# A minibinder for arthropod beta-lactamase-like protein 2

Target sequence: MSAKIPSVSQLSSRIIRVLGMNPGPMTLQGTNSYILGTGKRRLLLDTGEPDHLEYVNNLKQVLSKESISLEHIVLSHWHRDHVGGLQDIYKHINPDDATIWKHKGTDPESQSTDFMPENKTLQTLSDGQVLTVEGATLRCVYYGVIFIVIINSTLK

Starting binder sequence: MTYKEKLIELFKKVLREEMGIENLTVERSPDKDVSQEDVENVIGDVEPDEVNVYLSYKGLPLTFIFKKN

Co-folded model of the target and the binder:
């Protein structure tokens, strides 16, 4: 087993990992979530598990410290420890101008959107869809799992 | 072929097909053998000389580094 994973890690100039603070047999040291980009408006990949206020507070602190907000929230798949924190994020952070995306190629075991905040619409992330934030052009593709490929800010 | 080796080939395939990036060699990979079925998401971070691949593997954050030749 690796050493203890920090709750917030800067992996590169444009990737911050925020640990879900939900350790357990299926999550090990906690679900990974990521903030992508370098500017004021960033993309959040995954939202952790419900009822983990420490995660939400860590996320909120990163957003405040960096003076950033969320342009996009991307849900990689339907598992509770990846979609489940979304309502808590809206309750405590309220990123009300973010677009919420999910790829339909992820396992659609449930057609339920119970994980969604009130009065928000879940957008379908198309295979090969490009999302842009400052410092990152992101191509989102599905190959049995969602891949987000980050390139320069200029799309070709 | 190990699961990790199959996953490396998948990363190369995705980078080639979606981004036109070829001639990659693995510089660093996790010690743990890694099956695609346990990977939850993948971020490929493309830089001028390398591609850093970060994956969530049942809550473990694992990293692969590919060098561009």
């Amino acid at each position: 087993m690796s050493a203890k994973i920090p709750s917030v890690s800067q992996l590169s100039s444009r990737i911050i990992r925020v640990l879900g603070m939900n350790p357990g047999p299926m999550t090990l040291q906690g679900t990974n979530s990521y903030i992508l980009g370098t500017g004021k408006r960033r993309l959040l990949l995954d939202t952790g598990e419900p009822d983990h206020l420490e995660y939400v507070n860590n996320l909120k602190q990163v957003l405040s410290k960096e003076s950033i907000s969320l342009e996009h929230i991307v849900l990689s798949h339907w598992h509770r420890d990846h979609v489940g924190g979304l309502q808590d994020i809206y309750k405590h952070i309220n990123p009300d101008d973010a677009t919420i995306w999910k790829h339909k190629g992820t396992d659609p075991e449930s057609q339920s959107t119970d994980f969604m905040p009130e009065n928000k619409t879940l957008q379908t992330l198309s295979d090969g869809q490009v999302l842009t934030v400052e410092g990152a052009t992101l191509r989102c593709v599905y190959y049995g799992v969602i891949f987000i490929v980050i390139i320069n800010s200029t799309l070709k | 072929m190990t699961y990790k080796e199959k996953l490396i080939e998948l990363f190369k395939k995705v980078l080639r097909e979606e981004m036109g990036i070829e001639n990659l060699t693995v510089e660093r990979s996790p010690d743990k053998d890694v099956s695609q079925e346990d990977v939850e998401n993948v971020i490929g971070d493309v830089e001028p000389d390398e591609v850093n691949v970060y994956l969530s593997y049942k809550g473990l954050p694992l990293t692969f580094i590919f060098k561009k030749n």

All structures and binding effects described here are computed rather than measured.

## Glu40Asp + Ile43Leu + Asp45Glu

This variant is predicted to bind far less tightly than the starting design, which remains the baseline. All three swaps lie in the binder's second strand, which pairs with a target strand. Originally, Glu40 hydrogen-bonds to target His82, Ile43 rests on target Tyr34, Leu45 and Ile150, and Asp45 forms a salt bridge with target Arg14. The swaps are chemically conservative, yet no reliable pose emerges to show which is responsible.

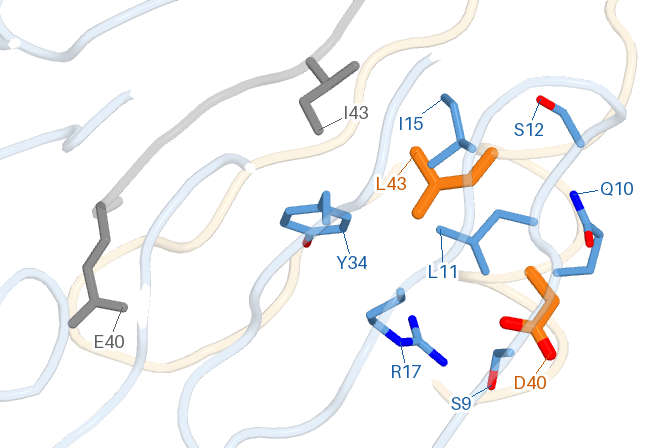
Ile43Leu and Glu40Asp overlaid on the earlier pose, with old side chains gray, new ones orange and target residues, including Ile15 and Tyr34, blue. Here and below, any dashes link polar atoms that lie close in one sampled model; the text counts only contacts that most of the models share.

## Leu15Met + Asp45Glu

Introduced into the baseline, this pair produces a predicted gain in binding and is carried forward. In the first helix, Leu15 only grazes target Val149, whereas the longer, flexible Met15 settles against target Ile150. Glu45 preserves the aspartate's salt bridge to target Arg14 and hydrogen bond to target Ser12. The pose also shifts: the helix leaves target Phe147, and binder Val14 meets target Ile148. Neither swap can be credited separately.

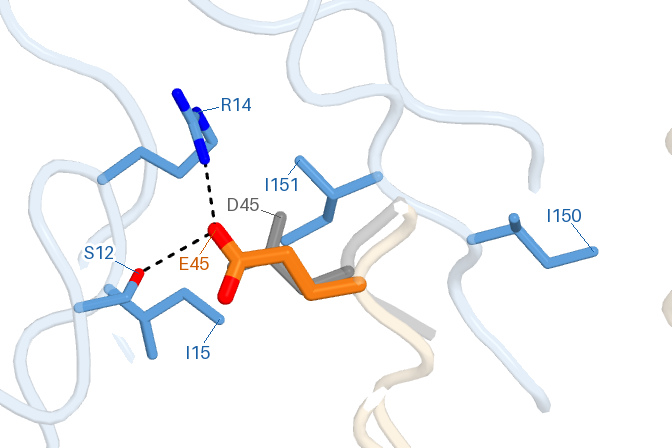
Asp45Glu with target Ser12, Arg14 and Ile15.

## Leu60Ala

Relative to the baseline, Leu60Ala strengthens the modelled association and is kept. This binder loop position is peripheral: leucine brushes target Gln29, and alanine brushes target Ile5 and Arg17. Elsewhere, binder Asn41 gains a hydrogen bond to target Ser76, and binder Val42 and Tyr54 gain bonds to the backbone of target Phe147 and Leu11, respectively. Trimming the side chain may let the rest of the binder seat better.

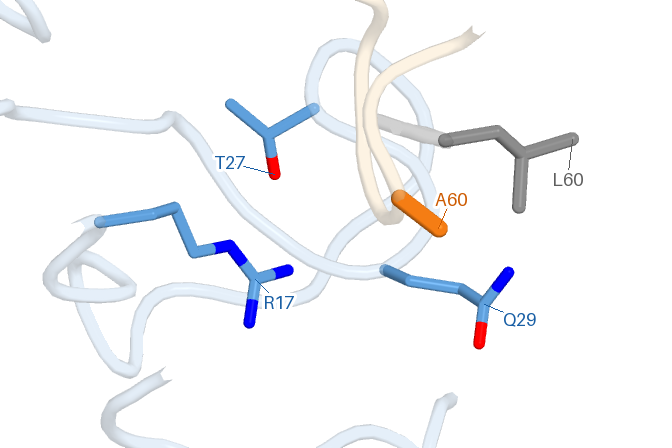
Leu60Ala with target Arg17, Thr27 and Gln29.

## Leu10Lys + Asp38Leu + Glu45Asn

This design is likely a much looser binder than the baseline, according to the prediction. Helix residue Leu10 lies against target Tyr143, which lysine scarcely reaches. Loop residue 38 loses its hold on target Leu28. Neutral Asn45 touches target Ile15 but gives up the links to target Ser12 and Arg14. Both lost packing and lost charge pairing could contribute.

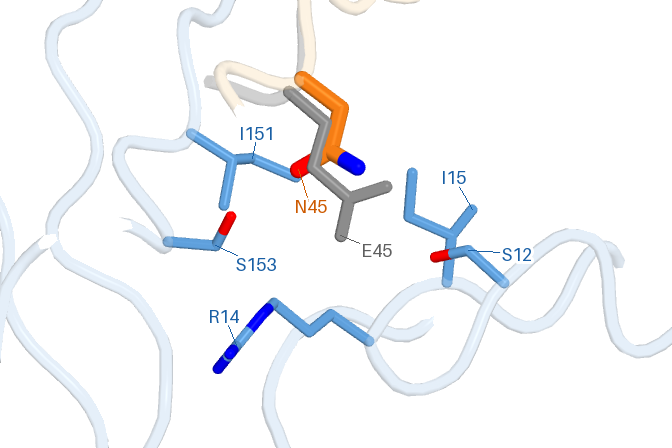
Glu45Asn with target Ser12, Arg14 and Ile15.

## Glu40Gln

Against this target, Glu40Gln makes for a far worse predicted binder. In the baseline, Glu40 contacts target Thr31 and His82 and hydrogen-bonds to target Asn32, including its backbone. Gln40 retains only the His82 contact. Removing a negative charge near target Asp81 might seem helpful, but the carboxylate's hydrogen bonds appear to outweigh any repulsion.

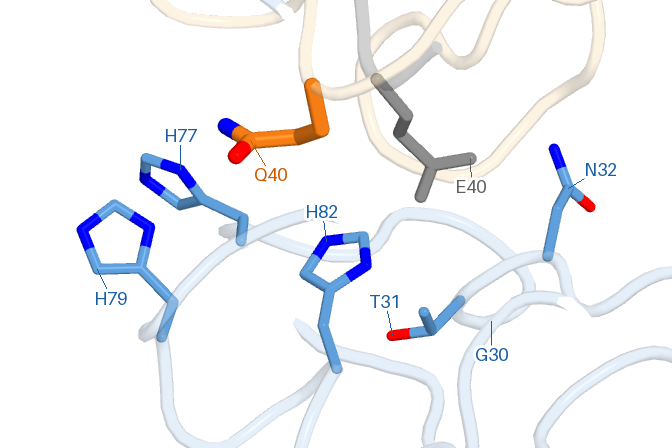
Glu40Gln with target Thr31, Asn32 and His82.

## Asn41Phe

The model suggests that Asn41Phe diminishes binding, so the baseline stands. On the second strand, Asn41 hydrogen-bonds to target Asp46 and Ser76 and touches target Phe147. Phenylalanine fits against target Tyr34, Leu45, Ser76 and Phe147 but cannot make those bonds, and binder Gly59 loses its bond to target Asn32. In this setting, the added packing apparently fails to repay the polar losses.

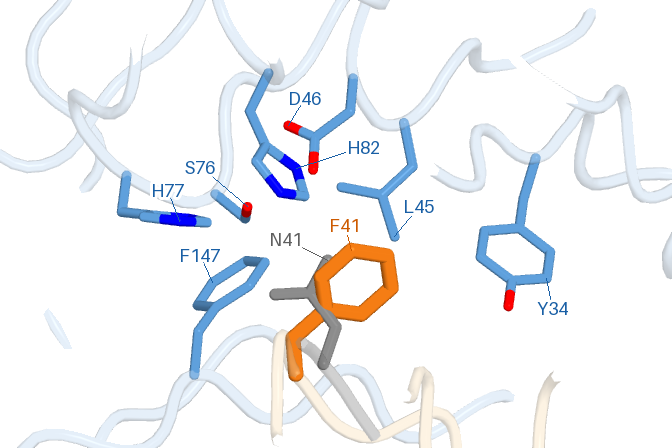
Asn41Phe with target Tyr34, Leu45, Asp46, Ser76 and Phe147.

## Glu17Met + Asp38Phe + Glu45His

This variant is expected to bind much less tightly than the baseline. In the helix, Met17 cannot reproduce the hydrogen bond from Glu17 to target Tyr143. Phe38 touches target Leu28, as aspartate does. His45 lies against target Arg14 and bonds to target Ser153, but Arg14 loses its salt bridges to binder positions 45 and 47, a plausible part of the cost.

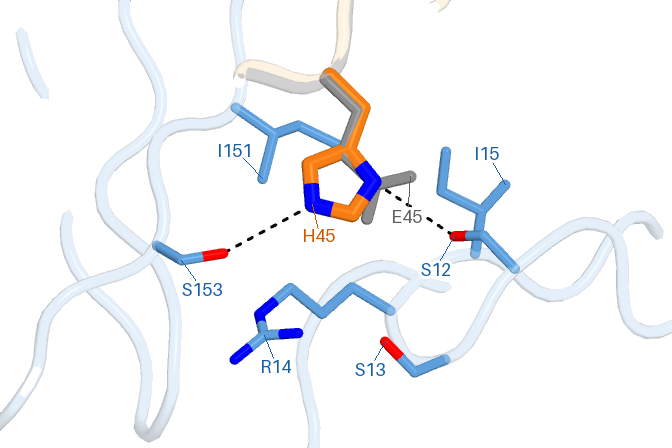
Glu45His with target Arg14, Ile151 and Ser153.

## Met15Glu + Glu17Lys + Ala60Ile

Introduced into the baseline, these swaps produce a large predicted loss, with no dependable pose. They put a charge where Met15 meets target Ile150, reverse the charge of the residue bonded to target Tyr143, and restore bulk at loop position 60. Any of these could be unfavorable.

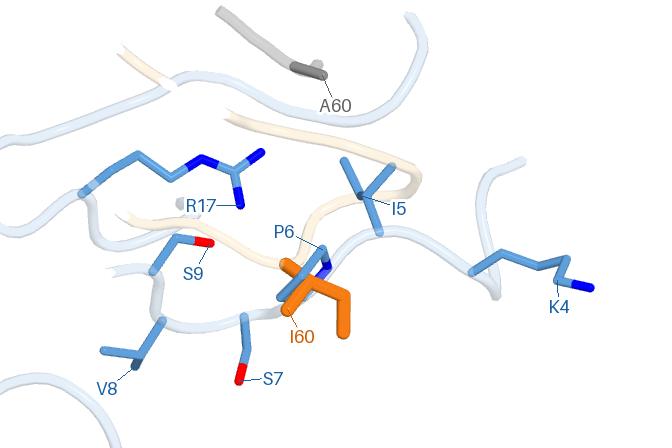
Ala60Ile overlaid on the earlier pose, with target Ile5 and Arg17.

## Glu45Tyr + Gly59Lys

Relative to the baseline, this pair greatly weakens the computed association. Tyr45 spreads over target Ser12, Arg14, Ile15, Ile151 and Ser153 but forms no salt bridge. In the binder loop, Gly59 makes backbone hydrogen bonds to target Arg17, Gly30 and Asn32; Lys59 trades them for a salt bridge to target Asp81. Glycine may permit a backbone shape that lysine disfavors, and broader contact does not evidently replace specific bonds.

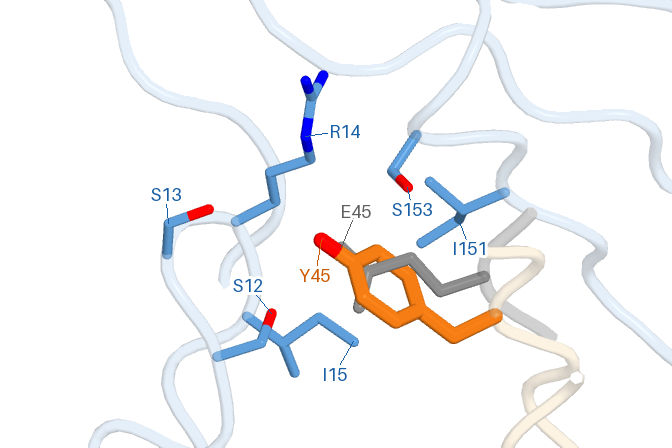
Glu45Tyr with target Ser12, Arg14, Ile15, Ile151 and Ser153.

## Val14Tyr + Glu17Lys + Ala60Asp

The prediction points to a binder far looser than the baseline. Val14 sits against target Tyr143 and Ile148; the bulkier tyrosine keeps Ile148 but exchanges Tyr143 for target Val141. Lys17 finds no lasting partner, and Asp60 only skims the target. Binder Lys13 and Glu18 also lose Tyr143, suggesting that the helix has slipped off this aromatic anchor.

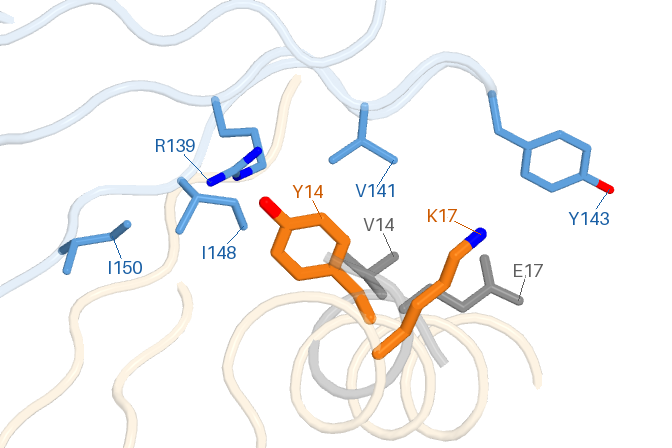
Val14Tyr and Glu17Lys with target Val141, Tyr143 and Ile148.

## Glu40Pro

Glu40Pro makes for a worse binder in the model. Like glutamine, proline keeps contact with target His82 but loses target Thr31 and Asn32, again suggesting that the carboxylate's bonds matter. Binder Val46 and Glu47 gain hydrogen bonds to target Ser153, which may explain why the loss is smaller than with glutamine.

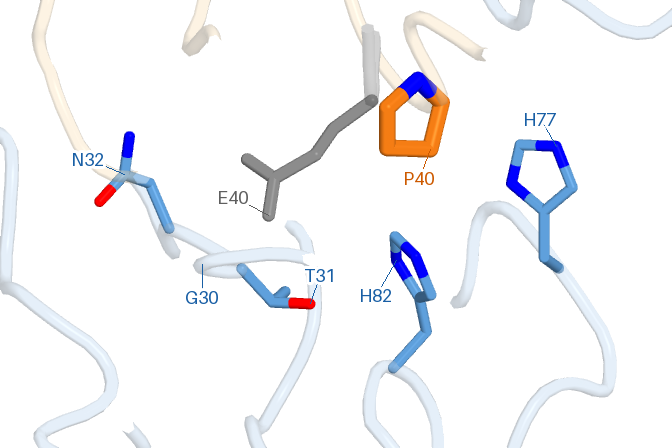
Glu40Pro with target Thr31, Asn32 and His82.

## Glu18Asn + Glu40Gln + Tyr57Leu

According to the model, this combination likely diminishes binding sharply, and the pose is uncertain. Helix residue Glu18 normally lies across target Arg139, Val141 and Ile150 and bonds to target Tyr143, a span that may be too long for asparagine. Loop residue Tyr57 bonds to target Asn32 through its backbone. Since Glu40Gln is costly alone, the other swaps cannot be judged.

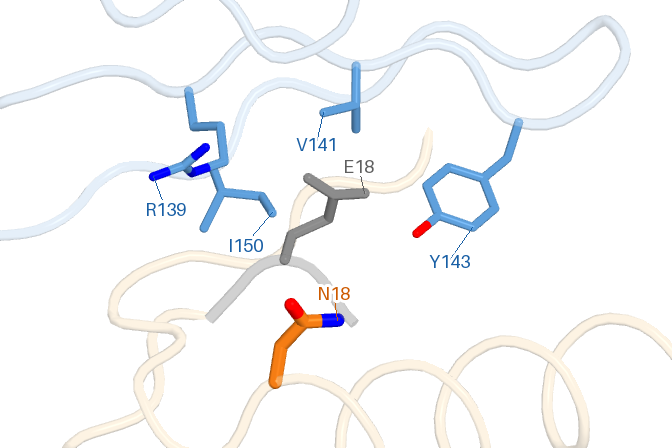
Glu18Asn overlaid on the earlier pose, with target Arg139, Val141, Tyr143 and Ile150.

## Glu17Asp + Glu45Arg + Ser56Ala

This variant is predicted to hold the target far less tightly than the baseline. The shorter Asp17 no longer reaches target Tyr143. Arg45 touches target Ser12 but, being positive, cannot form a salt bridge with target Arg14. In the third strand, Ala56 lacks the hydroxyl of Ser56, and the hydrogen bond to target Tyr34 disappears. Each swap removes a polar link.

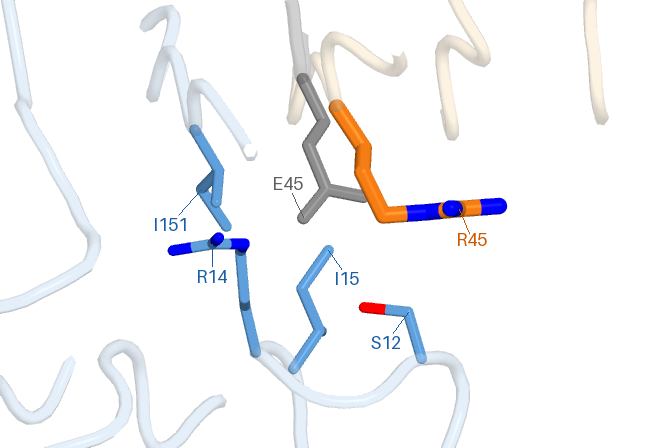
Glu45Arg with target Ser12, Arg14 and Ile15.

## Met19Glu

Introduced alone into the baseline, Met19Glu produces a large loss in predicted binding and leaves no convincing pose. This helix methionine rests on target Ile150 and Asn152. A carboxylate is expensive to remove from water, so pressing it against an isoleucine probably destabilizes the interface.

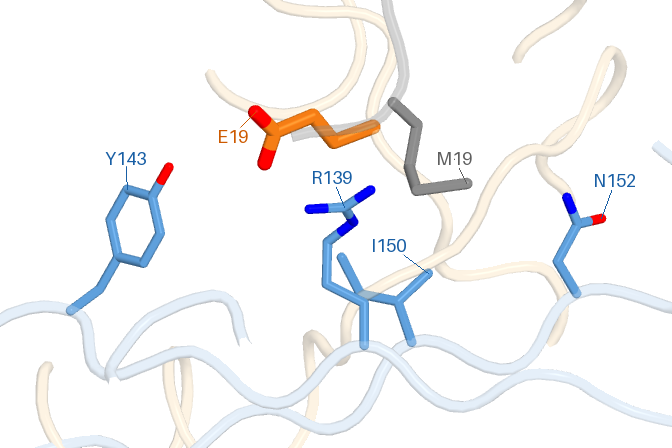
Met19Glu overlaid on the earlier pose, with target Ile150 and Asn152.

## Met15Leu + Lys58Gln

Relative to the baseline, these swaps weaken the modelled association considerably. Returning to leucine at position 15 forfeits the contact with target Ile150. In the loop, Lys58 runs along target Met26, Thr27 and Leu28 and bonds to the Met26 backbone; Gln58 keeps Leu28 and makes a backbone bond to target Gln29. Reach may matter at both sites, though their effects are not separated.

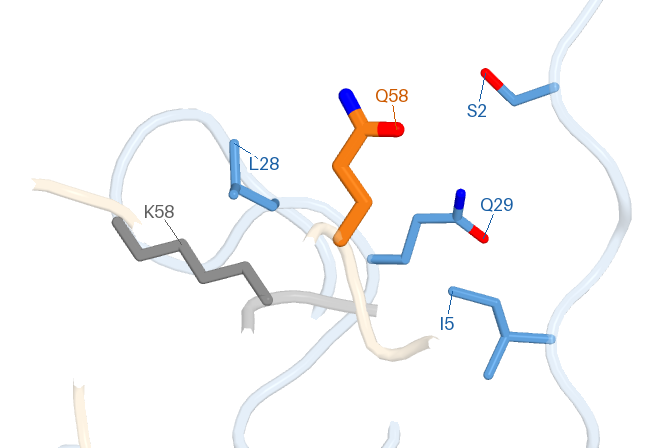
Lys58Gln with target Leu28 and Gln29, the old binder overlaid on the new pose.

## Tyr3Arg + Glu40Gln + Tyr54Met

The computed outcome is a much looser binder than the baseline. Helix residue Tyr3 has only a marginal contact with target Ile146, and arginine has no steady one. Gln40 bonds to target His82 but again loses target Asn32. In the third strand, Met54 still covers target Leu11 and Ile15 but loses tyrosine's hydrogen bond to the Leu11 backbone. Glu40Gln alone could account for the result.

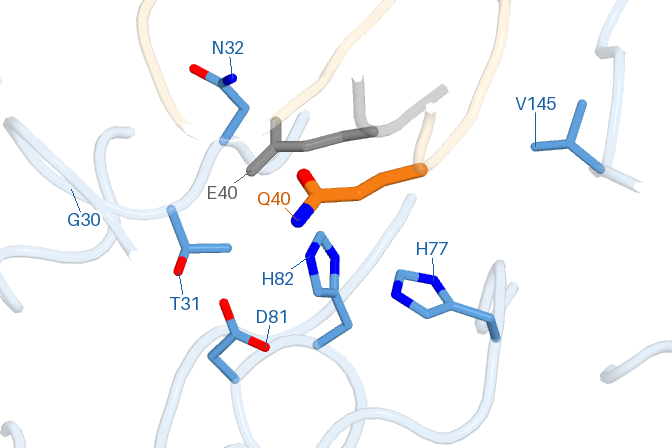
Glu40Gln with target Asn32, His77, Asp81 and His82.

## Asn41Trp + Ile43Lys + Lys58Thr

These swaps make for a far worse predicted binder, with no trustworthy pose. Tryptophan brings great bulk to the site beside target Asp46 and Ser76, and threonine shortens the loop side chain lying along target Met26 to Leu28. Lys43 is a particular suspect, because it places a charge where isoleucine nests among target Ile15, Tyr34, Leu45 and Ile151.

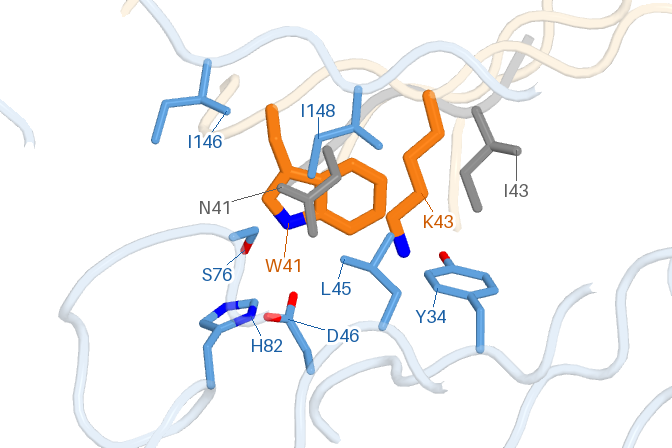
Asn41Trp and Ile43Lys with target Tyr34, Leu45, Asp46 and Ser76.

## Asn41Phe + Gly44Ile + Asn52Thr

The model indicates that this combination enhances binding, and it becomes the baseline. Phe41 again trades hydrogen bonds for packing around target Tyr34, Leu45 and Phe147. On the same strand, Ile44 retains glycine's backbone bonds to target Val149 and Ile151 and adds side-chain contact with target Ile148 and Ile150. Third-strand position 52 has no lasting target contact before or after. Elsewhere, binder Lys58 leaves target Met26 and pairs with target Asp81.

Because Asn41Phe alone is unfavorable, the gain seems to depend on its companions. Ile44, which is hydrophobic and suited to a strand, is the likeliest contributor, but no design isolates it.

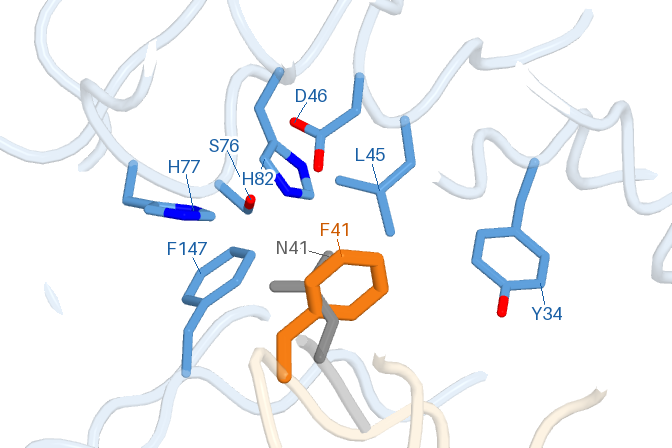
Asn41Phe with target Tyr34, Leu45, Ser76 and Phe147.

## The resulting design

The best design overall carries Leu15Met + Asn41Phe + Gly44Ile + Asp45Glu + Asn52Thr + Leu60Ala. It is predicted to bind far better than the starting design, with a confidently modelled interface.

Final binder sequence: MTYKEKLIELFKKVMREEMGIENLTVERSPDKDVSQEDVEFVIIEVEPDEVTVYLSYKGAPLTFIFKKN

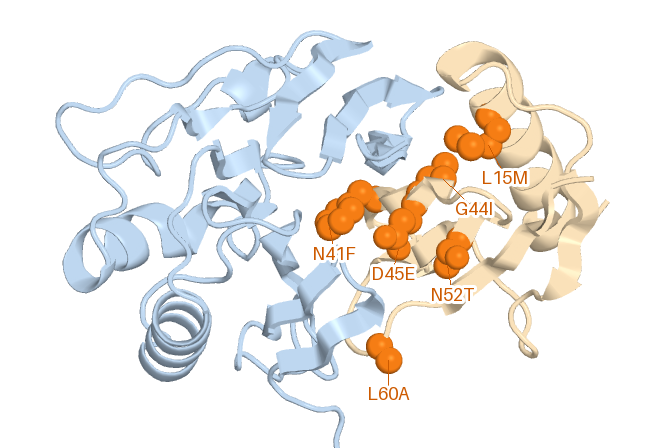
The final complex, with the target pale blue, the binder pale orange and side chains that differ from the start as orange spheres.

## What this target wants from a binder

The predictions favor a strand whose backbone, at binder positions 42, 44 and 46, pairs with target Phe147, Val149 and Ile151. Hydrophobic side chains line it: Val42 and Ile44 toward target Ile148, and Ile43 toward target Tyr34 and Leu45. Phe41 is favored only in combination. On the helix, Val14, Met15 and Met19 cover target Ile150, while Leu10, Glu17 and Glu18 gather around target Tyr143.

Among polar contacts, the predictions favor glutamate at binder position 40, near target Asn32 and His82, although only its His82 bond appears in the final model. They also favor an acid at 45, facing target Arg14, and are consistent with keeping Tyr54 and Ser56 for their hydrogen bonds. The loop fares best with lysine at 58, glycine at 59 and a small residue at 60.

Single swaps argue against an acid at position 19 and against glutamine or proline at 40. Combined swaps argue, less certainly, against charges at 15 or 43, replacing Glu17, and removing the acid at 45.